The target is flagellin from Erythrobacteraceae, possibly a single domain of it: MLRAVDPHEAYRRVELDARVSGSHGADLVRLCLREVDVALGQALWAQDNQRPDVRRRALERAQNGLGALRLGVDRQNPVAPALLAFYEGLAAAVAQNQVRFDPAKVAAVRADLVEVSGAMLGQRALGRAA

The starting binder is a nanobody, numbered sequentially along its chain: EVQLVESGGGLVKPGGSLRLSCAASGFTLSNYIMAWFRQAPGKEREFVSAILSKSFTHYADSVKGRFTISRDNAKNSLYLQMNSLRAEDTAVYYCAASSLAGLQYKGPSFDVWGQGTLVTVSS

Predicted complex (target, then binder):
Amino acid sequence: MLRAVDPHEAYRRVELDARVSGSHGADLVRLCLREVDVALGQALWAQDNQRPDVRRRALERAQNGLGALRLGVDRQNPVAPALLAFYEGLAAAVAQNQVRFDPAKVAAVRADLVEVSGAMLGQRALGRAA
Amino acid sequence: EVQLVESGGGLVKPGGSLRLSCAASGFTLSNYIMAWFRQAPGKEREFVSAILSKSFTHYADSVKGRFTISRDNAKNSLYLQMNSLRAEDTAVYYCAASSLAGLQYKGPSFDVWGQGTLVTVSS
């Protein structure tokens, strides 16, 4: 019997390695946030260009990215419930748009994501000491 | 210099109300996750509330329905309205700021903390 590699275990192992490394974890979060934003933009583009196949795949990629962000939340973090509720709310909004697509609602998800990610001009992580 | 300064603490009777303020300088607070924490004597610092975006706030179960977090972008300030105060709300209250990526990646630590304001709820 061939034992298949469990994709969830492989993903968890990669995620654990990144957290142990420490110094690059914030960059992985930023990358995931950007990938979700890009995917939502592609869904909007696909809607404008009457490409439901591209729209469907883009929304699936957005869901995968939100799932990765959710799995990356440290449950020992005192704000973990807030982070999880936020990502779950975004995932629910995307799921609604997988059933019935509304460009205004997708744009609103993007706006929330951008605000929380700190992707606005000039924004950087705050230093610990001045 | 990046700084957070809390104010508005004081002595209040059970059932009373207080409004805490946190003035941010050296950064635009609306670009960051802002939170309130509290620490009672002899206890660990605990989460009270956070505002992640203009449309998303979160509260610890112990304060839901009694406390309201808000921010005023024009004044670069964060607020905590505390109603129906109880003796167990007695603590030093701290304002804190962090980016999403920093907060999620680094675990429980916020990047910037205020020095705190004391709230005493006593008969």
């Amino acid at each position: 019997m061939l034992r298949a590699v469990d994709p969830h275990e492989a993903y968890r192992r990669v995620e654990l390695d990144a957290r142990v490394s420490g110094s690059h974890g914030a960059d992985l979060v930023r990358l995931c946030l950007r990938e979700v934003d890009v995917a939502l933009g592609q869904a909007l583009w696909a809607q404008d260009n009457q490409r439901p196949d591209v729209r469907r795949r883009a929304l699936e990629r957005a869901q995968n990215g939100l799932g990765a962000l959710r799995l990356g939340v440290d449950r020992q973090n005192p704000v973990a419930p807030a982070l999880l509720a936020f990502y779950e709310g975004l995932a629910a909004a995307v799921a609604q748009n997988q059933v019935r697509f509304d460009p205004a609602k997708v744009a609103a998800v993007r706006a929330d994501l951008v605000e929380v990610s700190g992707a606005m001009l000039g924004q950087r992580a705050l230093g610990r000491a001045a | 210099e990046v700084q957070l300064v809390e104010s508005g603490g004081g002595l209040v009777k059970p059932g009373g109300s207080l409004r805490l303020s946190c003035a941010a300088s050296g950064f635009t607070l609306s670009n960051y996750i802002m939170a309130w924490f509290r620490q009672a004597p002899g206890k660990e610092r605990e989460f009270v509330s956070a505002i992640l975006s203009k449309s998303f706030t979160h509260y610890a179960d112990s304060v839901k329905g009694r406390f309201t977090i808000s921010r005023d972008n024009a004044k670069n300030s964060l607020y905590l309205q505390m109603n129906s105060l109880r003796a167990e709300d007695t603590a030093v209250y701290y304002c804190a700021a962090s980016s999403l990526a920093g907060l999620q990646y680094k675990g429980p630590s916020f990047d910037v903390w205020g020095q705190g304001t004391l709230v005493t709820v006593s008969s």

All structures and changes in binding described here are computed predictions, not measurements.

The first trial changes K to S at position 54, in the binder's CDR2, and predicted binding stays about the same. Both residues hydrogen-bond to target E115 through the backbone, which needs no particular side chain. Serine adds another hydrogen bond to E115 without evident benefit, so the starting sequence remains the working design.

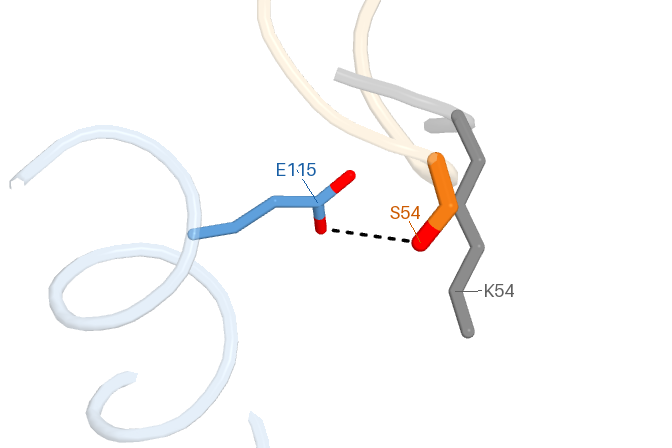
K to S at position 54 beside target E115, with the old side chain gray, the new one orange and target residues blue. Here and below, any dashes link polar atoms that lie close in one sampled model; the text counts only contacts that most of the models share.

Trial 2 combines S to K at position 53, in CDR2, with L to N at position 103, in CDR3, and gives a far poorer predicted binder. In the working design, S53 hydrogen-bonds to target D112 and touches E115, while L103 rests against target V79 and bonds through its backbone to N77. The variant cannot be placed reliably on the target, so there are no new contacts to compare and neither change can be singled out. Both are dropped.

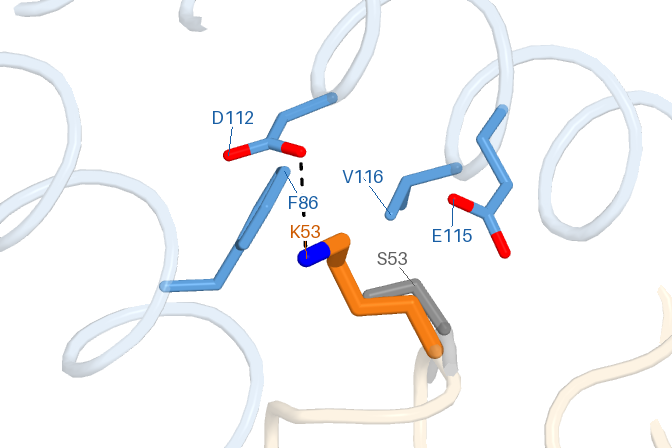
S to K at position 53, with target F86, D112, E115 and V116.

In trial 3, Q to W at position 104, in CDR3, is inferior by the score. The glutamine lies among target V29, V73 and Y87, hydrogen-bonding to Y87 and the backbone of L69. Tryptophan touches V29 and G72 but makes neither bond. Although some contacts form elsewhere, the site appears to suit a slim polar amide more than a bulky ring, and Q104 stays.

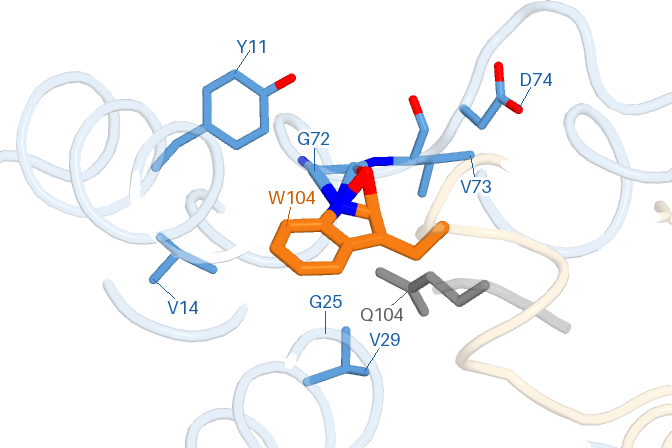
Q to W at position 104, with target V29, G72, V73 and D74.

Trial 4 changes L to P at position 52, in CDR2, and the result is a poorer predicted binder. Leucine spans A82 and F86, a turn apart on a target helix, whereas proline reaches only F86. Binder F56 also moves from target A85 toward G89 and L90. Proline's shorter reach and constrained backbone probably disturb the fit of the loop, and the change is not kept.

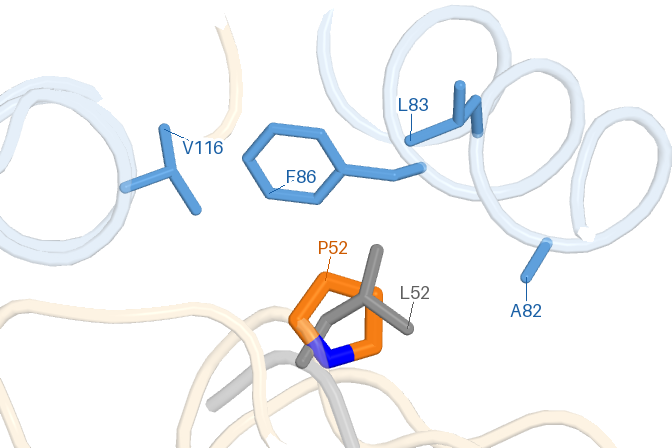
L to P at position 52, facing target A82, L83, F86 and V116.

With Y to D at position 32, in CDR1, trial 5 is about level by the score. The tyrosine leans against target Q123 and L126, and the aspartate finds no lasting partner. These contacts near the end of the target chain thus seem to contribute little. The working design retains Y32.

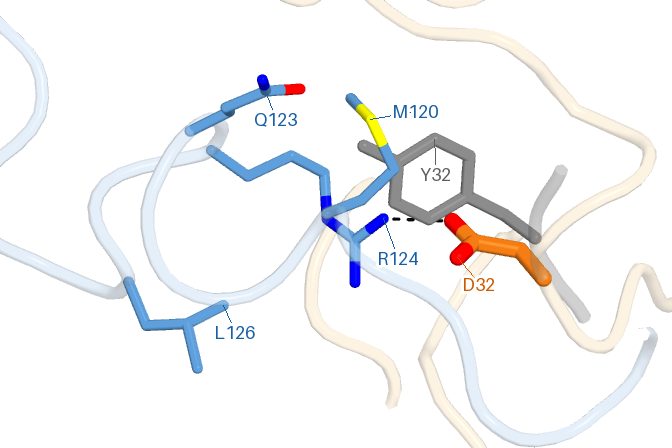
Y to D at position 32, near target M120, Q123, R124 and L126.

Trial 6 changes L to I at position 52, H to Y at position 58 and L to I at position 103, yielding a better predicted binder. In CDR2, I52 preserves the contacts with target A82 and F86, and Y58 adds target A85 to the histidine's P81 and A82. In CDR3, I103 keeps the backbone bond to target N77 and the contact with V79 while also reaching L83. Fuller coverage of this nonpolar helix face plausibly explains the gain, though no single change can be credited. All three enter the working design.

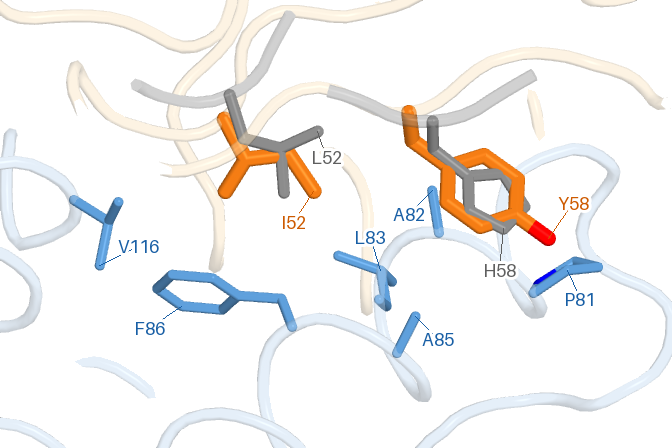
L to I at position 52 and H to Y at position 58, with target P81, A82, A85 and F86.

In trial 7, Y to N at position 32, F to V at position 56 and D to E at position 111 make the design far inferior by the score. N32 exchanges target L121 for Q123, bonding to its backbone. V56, in CDR2, still meets target F86 but no longer A85. In CDR3, D111 touches target L121 and hydrogen-bonds to its backbone, while E111 holds no stable contact. The binder also shifts, and its S53 loses the bond to target D112. The cost may be spread across these losses, and none of the changes is retained.

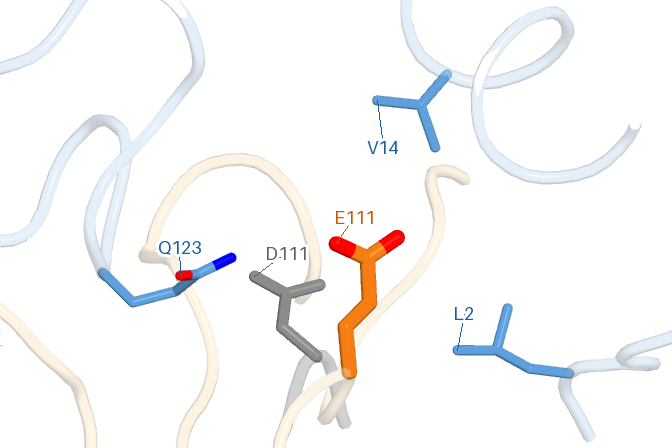
D to E at position 111, with the old binder overlaid on the new pose and target L2, V14 and Q123 drawn.

Trial 8, S to T at position 55 in CDR2, leaves predicted binding essentially unchanged. Either hydroxyl hydrogen-bonds to target D112, and the added methyl group finds nothing new to touch. S55 stays in place.

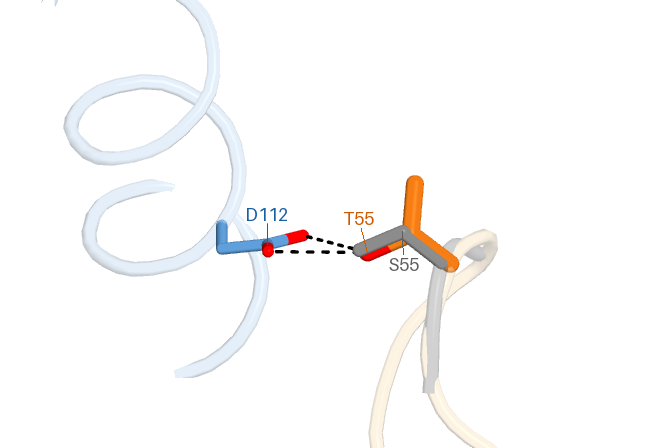
S to T at position 55, beside target D112.

Trial 9 brings together F to W at position 56, A to E at position 101 and Q to W at position 104, and the variant is a much poorer predicted binder. W56 keeps target F86 but trades A85 for G89. In CDR3, the small A101 fits against target A26 and V29, whereas glutamate only grazes A26. W104 contacts target G25, L28, V29 and G72 but again lacks the glutamine's hydrogen bonds, and the binder moves. Since this tryptophan is unfavorable alone in trial 3, it probably contributes, as may a charge beside a nonpolar patch. The set is discarded.

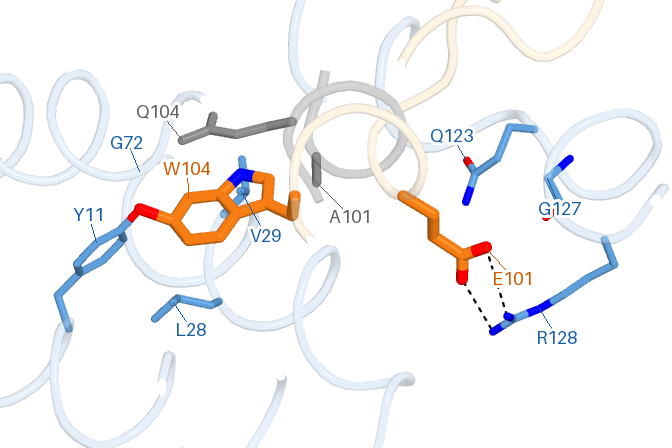
Q to W at position 104 and A to E at position 101, with target residues including L28, V29 and G72.

Trial 10 pairs S to T at position 53 with G to S at position 102, and the design is superior by the score. T53 keeps the hydrogen bond to target D112 and now also nestles against F86, D112 and E115. In CDR3, G102 only brushes target M120, and S102 has no persistent contact. Nearby, binder L100 gains target L33 and L83. Threonine's extra methyl group offers the most visible explanation, but an effect of S102 on loop shape cannot be excluded. Both changes are carried forward.

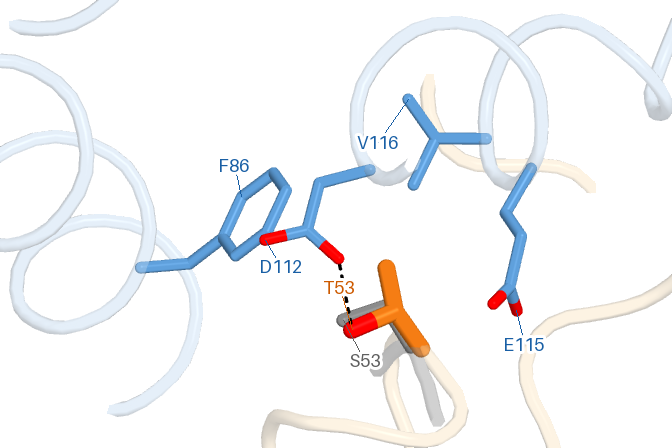
S to T at position 53, among target F86, D112, E115 and V116.

Trial 11 changes I to V at position 103, P to G at position 108 and F to L at position 110, all in CDR3, with no appreciable difference by the score. V103 touches target N77, V79 and L83 but lacks the backbone bond to N77. G108 only skims target P78, where the proline sits closely, and L110 maintains the contact with target V79. As the binder shifts, its framework F37 meets target P78 and V79. Gains and losses seem to cancel, and the working design is unaltered.

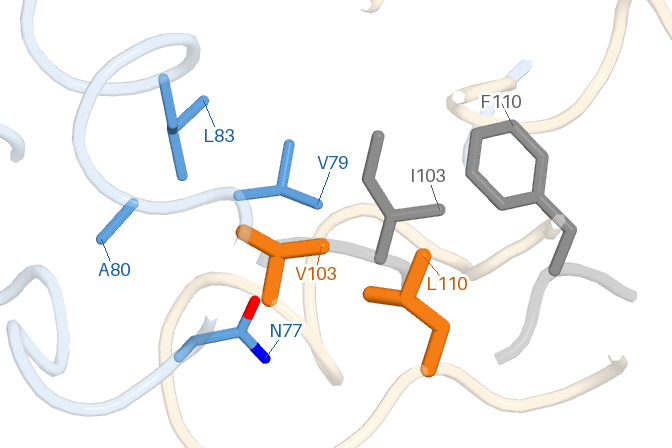
I to V at position 103 and F to L at position 110, with target N77, V79, A80 and L83.

In trial 12, T to K at position 53, F to V at position 56 and Y to H at position 105 produce a far poorer predicted binder. K53 forms a salt bridge with target D112, yet the neighboring hydrogen bonds from binder K54 to target E115 and from binder S55 to D112 disappear. V56 and binder Y58 both lose target A85, while H105, in CDR3, touches target G25 and A26 as tyrosine does. The long lysine, the smaller valine or both may unseat CDR2 despite the charge pairing. None of the three is adopted.

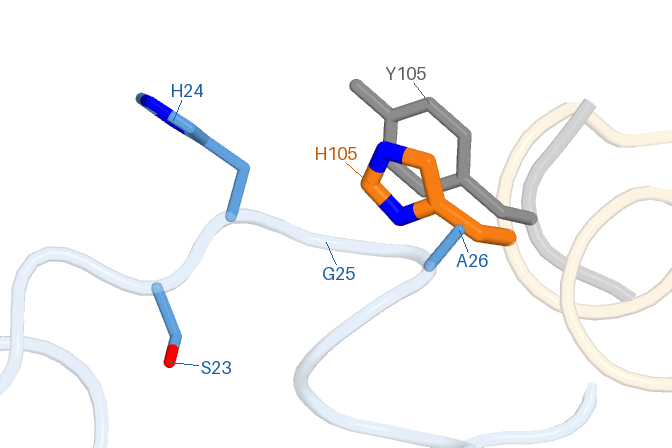
Y to H at position 105, with target S23, H24, G25 and A26.

Trial 13 changes Y to F at position 105 and gives a comparable predicted binder. The ring stays against target G25 and A26 and additionally meets A18 and G22. The hydroxyl appears dispensable, but the wider contact brings no clear advantage, so Y105 remains.

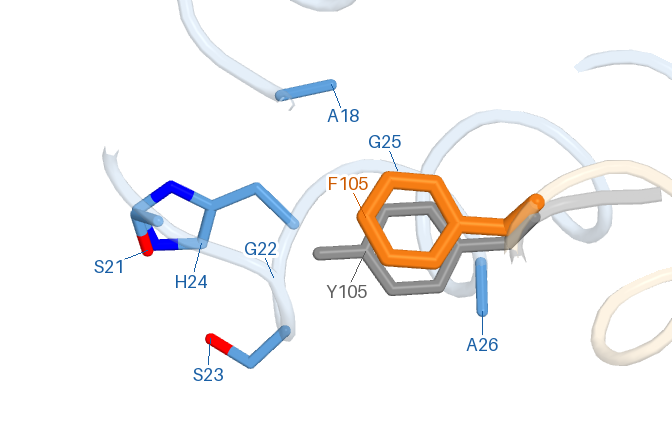
Y to F at position 105, with target A18, G22, G25 and A26.

In trial 14, F to I at position 110 is superior by the score. Phenylalanine contacts target V79, whereas isoleucine sits against P78, and the binder settles into a different pose. Its framework F37 now meets target P78 and V79 as its F47 leaves V79. Binder L100 gives up target L33 and Y87 but gains a hydrogen bond between its backbone and that of target A119. The benefit may come from this reseating, although F37 makes the same contacts in trial 11 without a net gain. I110 joins the working design.

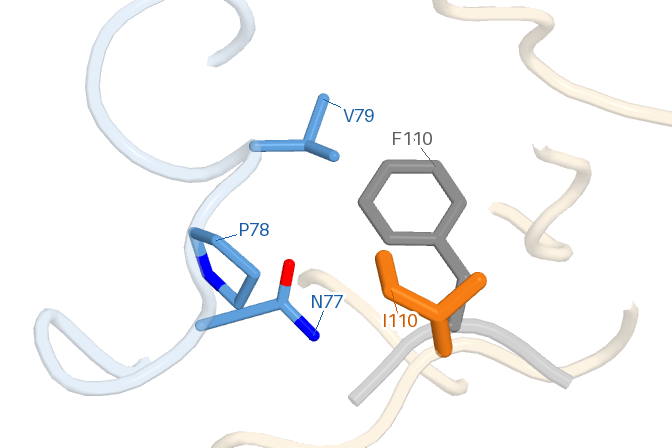
F to I at position 110, with the old binder overlaid on the new pose beside target N77, P78 and V79.

Trial 15 changes T to Y at position 53 and S to F at position 55, and the pair is markedly inferior by the score. Y53 abandons the threonine's hydrogen bond to target D112, instead touching V116 and A119 and bonding to Q123. F55 presses against target F86, D112 and E115, where serine only lightly meets D112. Target E115 loses both its bond to the backbone of binder K54 and its salt bridge with framework R71. The rings probably deprive this acidic patch of polar partners, and neither is kept.

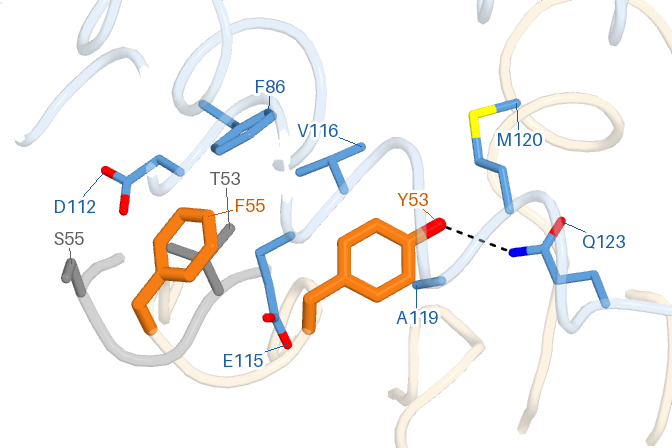
T to Y at position 53 and S to F at position 55, with target F86, D112, E115, V116, A119 and Q123.

With A to W at position 50, in CDR2, and I to H at position 110, trial 16 gives a much poorer predicted binder. The alanine scarcely reaches target V79 and A82, while tryptophan contacts both, along with L83. H110 loses the isoleucine's hold on target P78, and the backbone bond between binder L100 and target A119 disappears. The large ring may crowd the interface, or histidine may suit the nonpolar site poorly, but the trial does not separate these effects. Both changes are set aside.

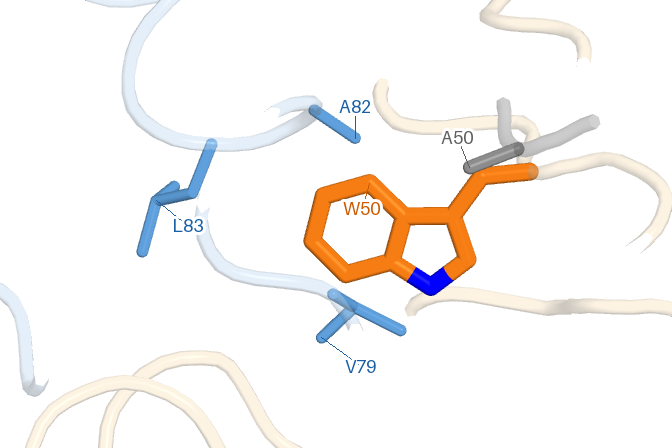
A to W at position 50, facing target V79, A82 and L83.

The best design overall carries I52, T53, Y58, S102, I103 and I110, and is a far better predicted binder than the start, with a confidently modelled interface: EVQLVESGGGLVKPGGSLRLSCAASGFTLSNYIMAWFRQAPGKEREFVSAIITKSFTYYADSVKGRFTISRDNAKNSLYLQMNSLRAEDTAVYYCAASSLASIQYKGPSIDVWGQGTLVTVSS

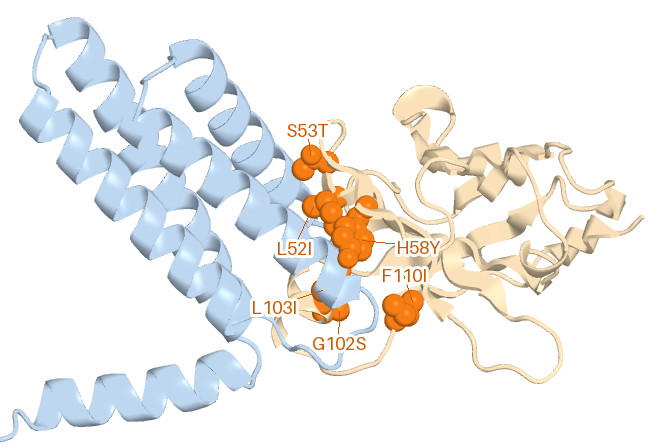
The final complex, with the target pale blue, the binder pale orange and side chains that differ from the start as orange spheres.

Against this target, the predictions favor nonpolar coverage of the stretch from P78 to F86. The binder supplies it with branched side chains at 52, 103 and 110 and aromatic rings at 37, 56 and 58, although only I110 is shown to help as a lone change. At target D112 and E115, they favor a compact hydroxyl-bearing residue at binder position 53, supported by the backbone of 54 and the charge of R71. In CDR3, they favor glutamine at 104 for its hydrogen bonds to target L69 and Y87, while binder L100 and A101 pair through their backbones with target A119 and M120.

The single changes tried at binder positions 32, 54, 55 and 105 make little difference. The predictions disfavor proline at 52 and tryptophan at 104. With less certainty, because these appear only in combinations, they also disfavor lysine at 53, valine at 56, large rings at 50, 53 or 55, and charged or polar residues at 101, 103 or 110. Added contacts, even a salt bridge, tend not to improve predicted binding when they displace the hydrogen bonds around positions 53 and 104.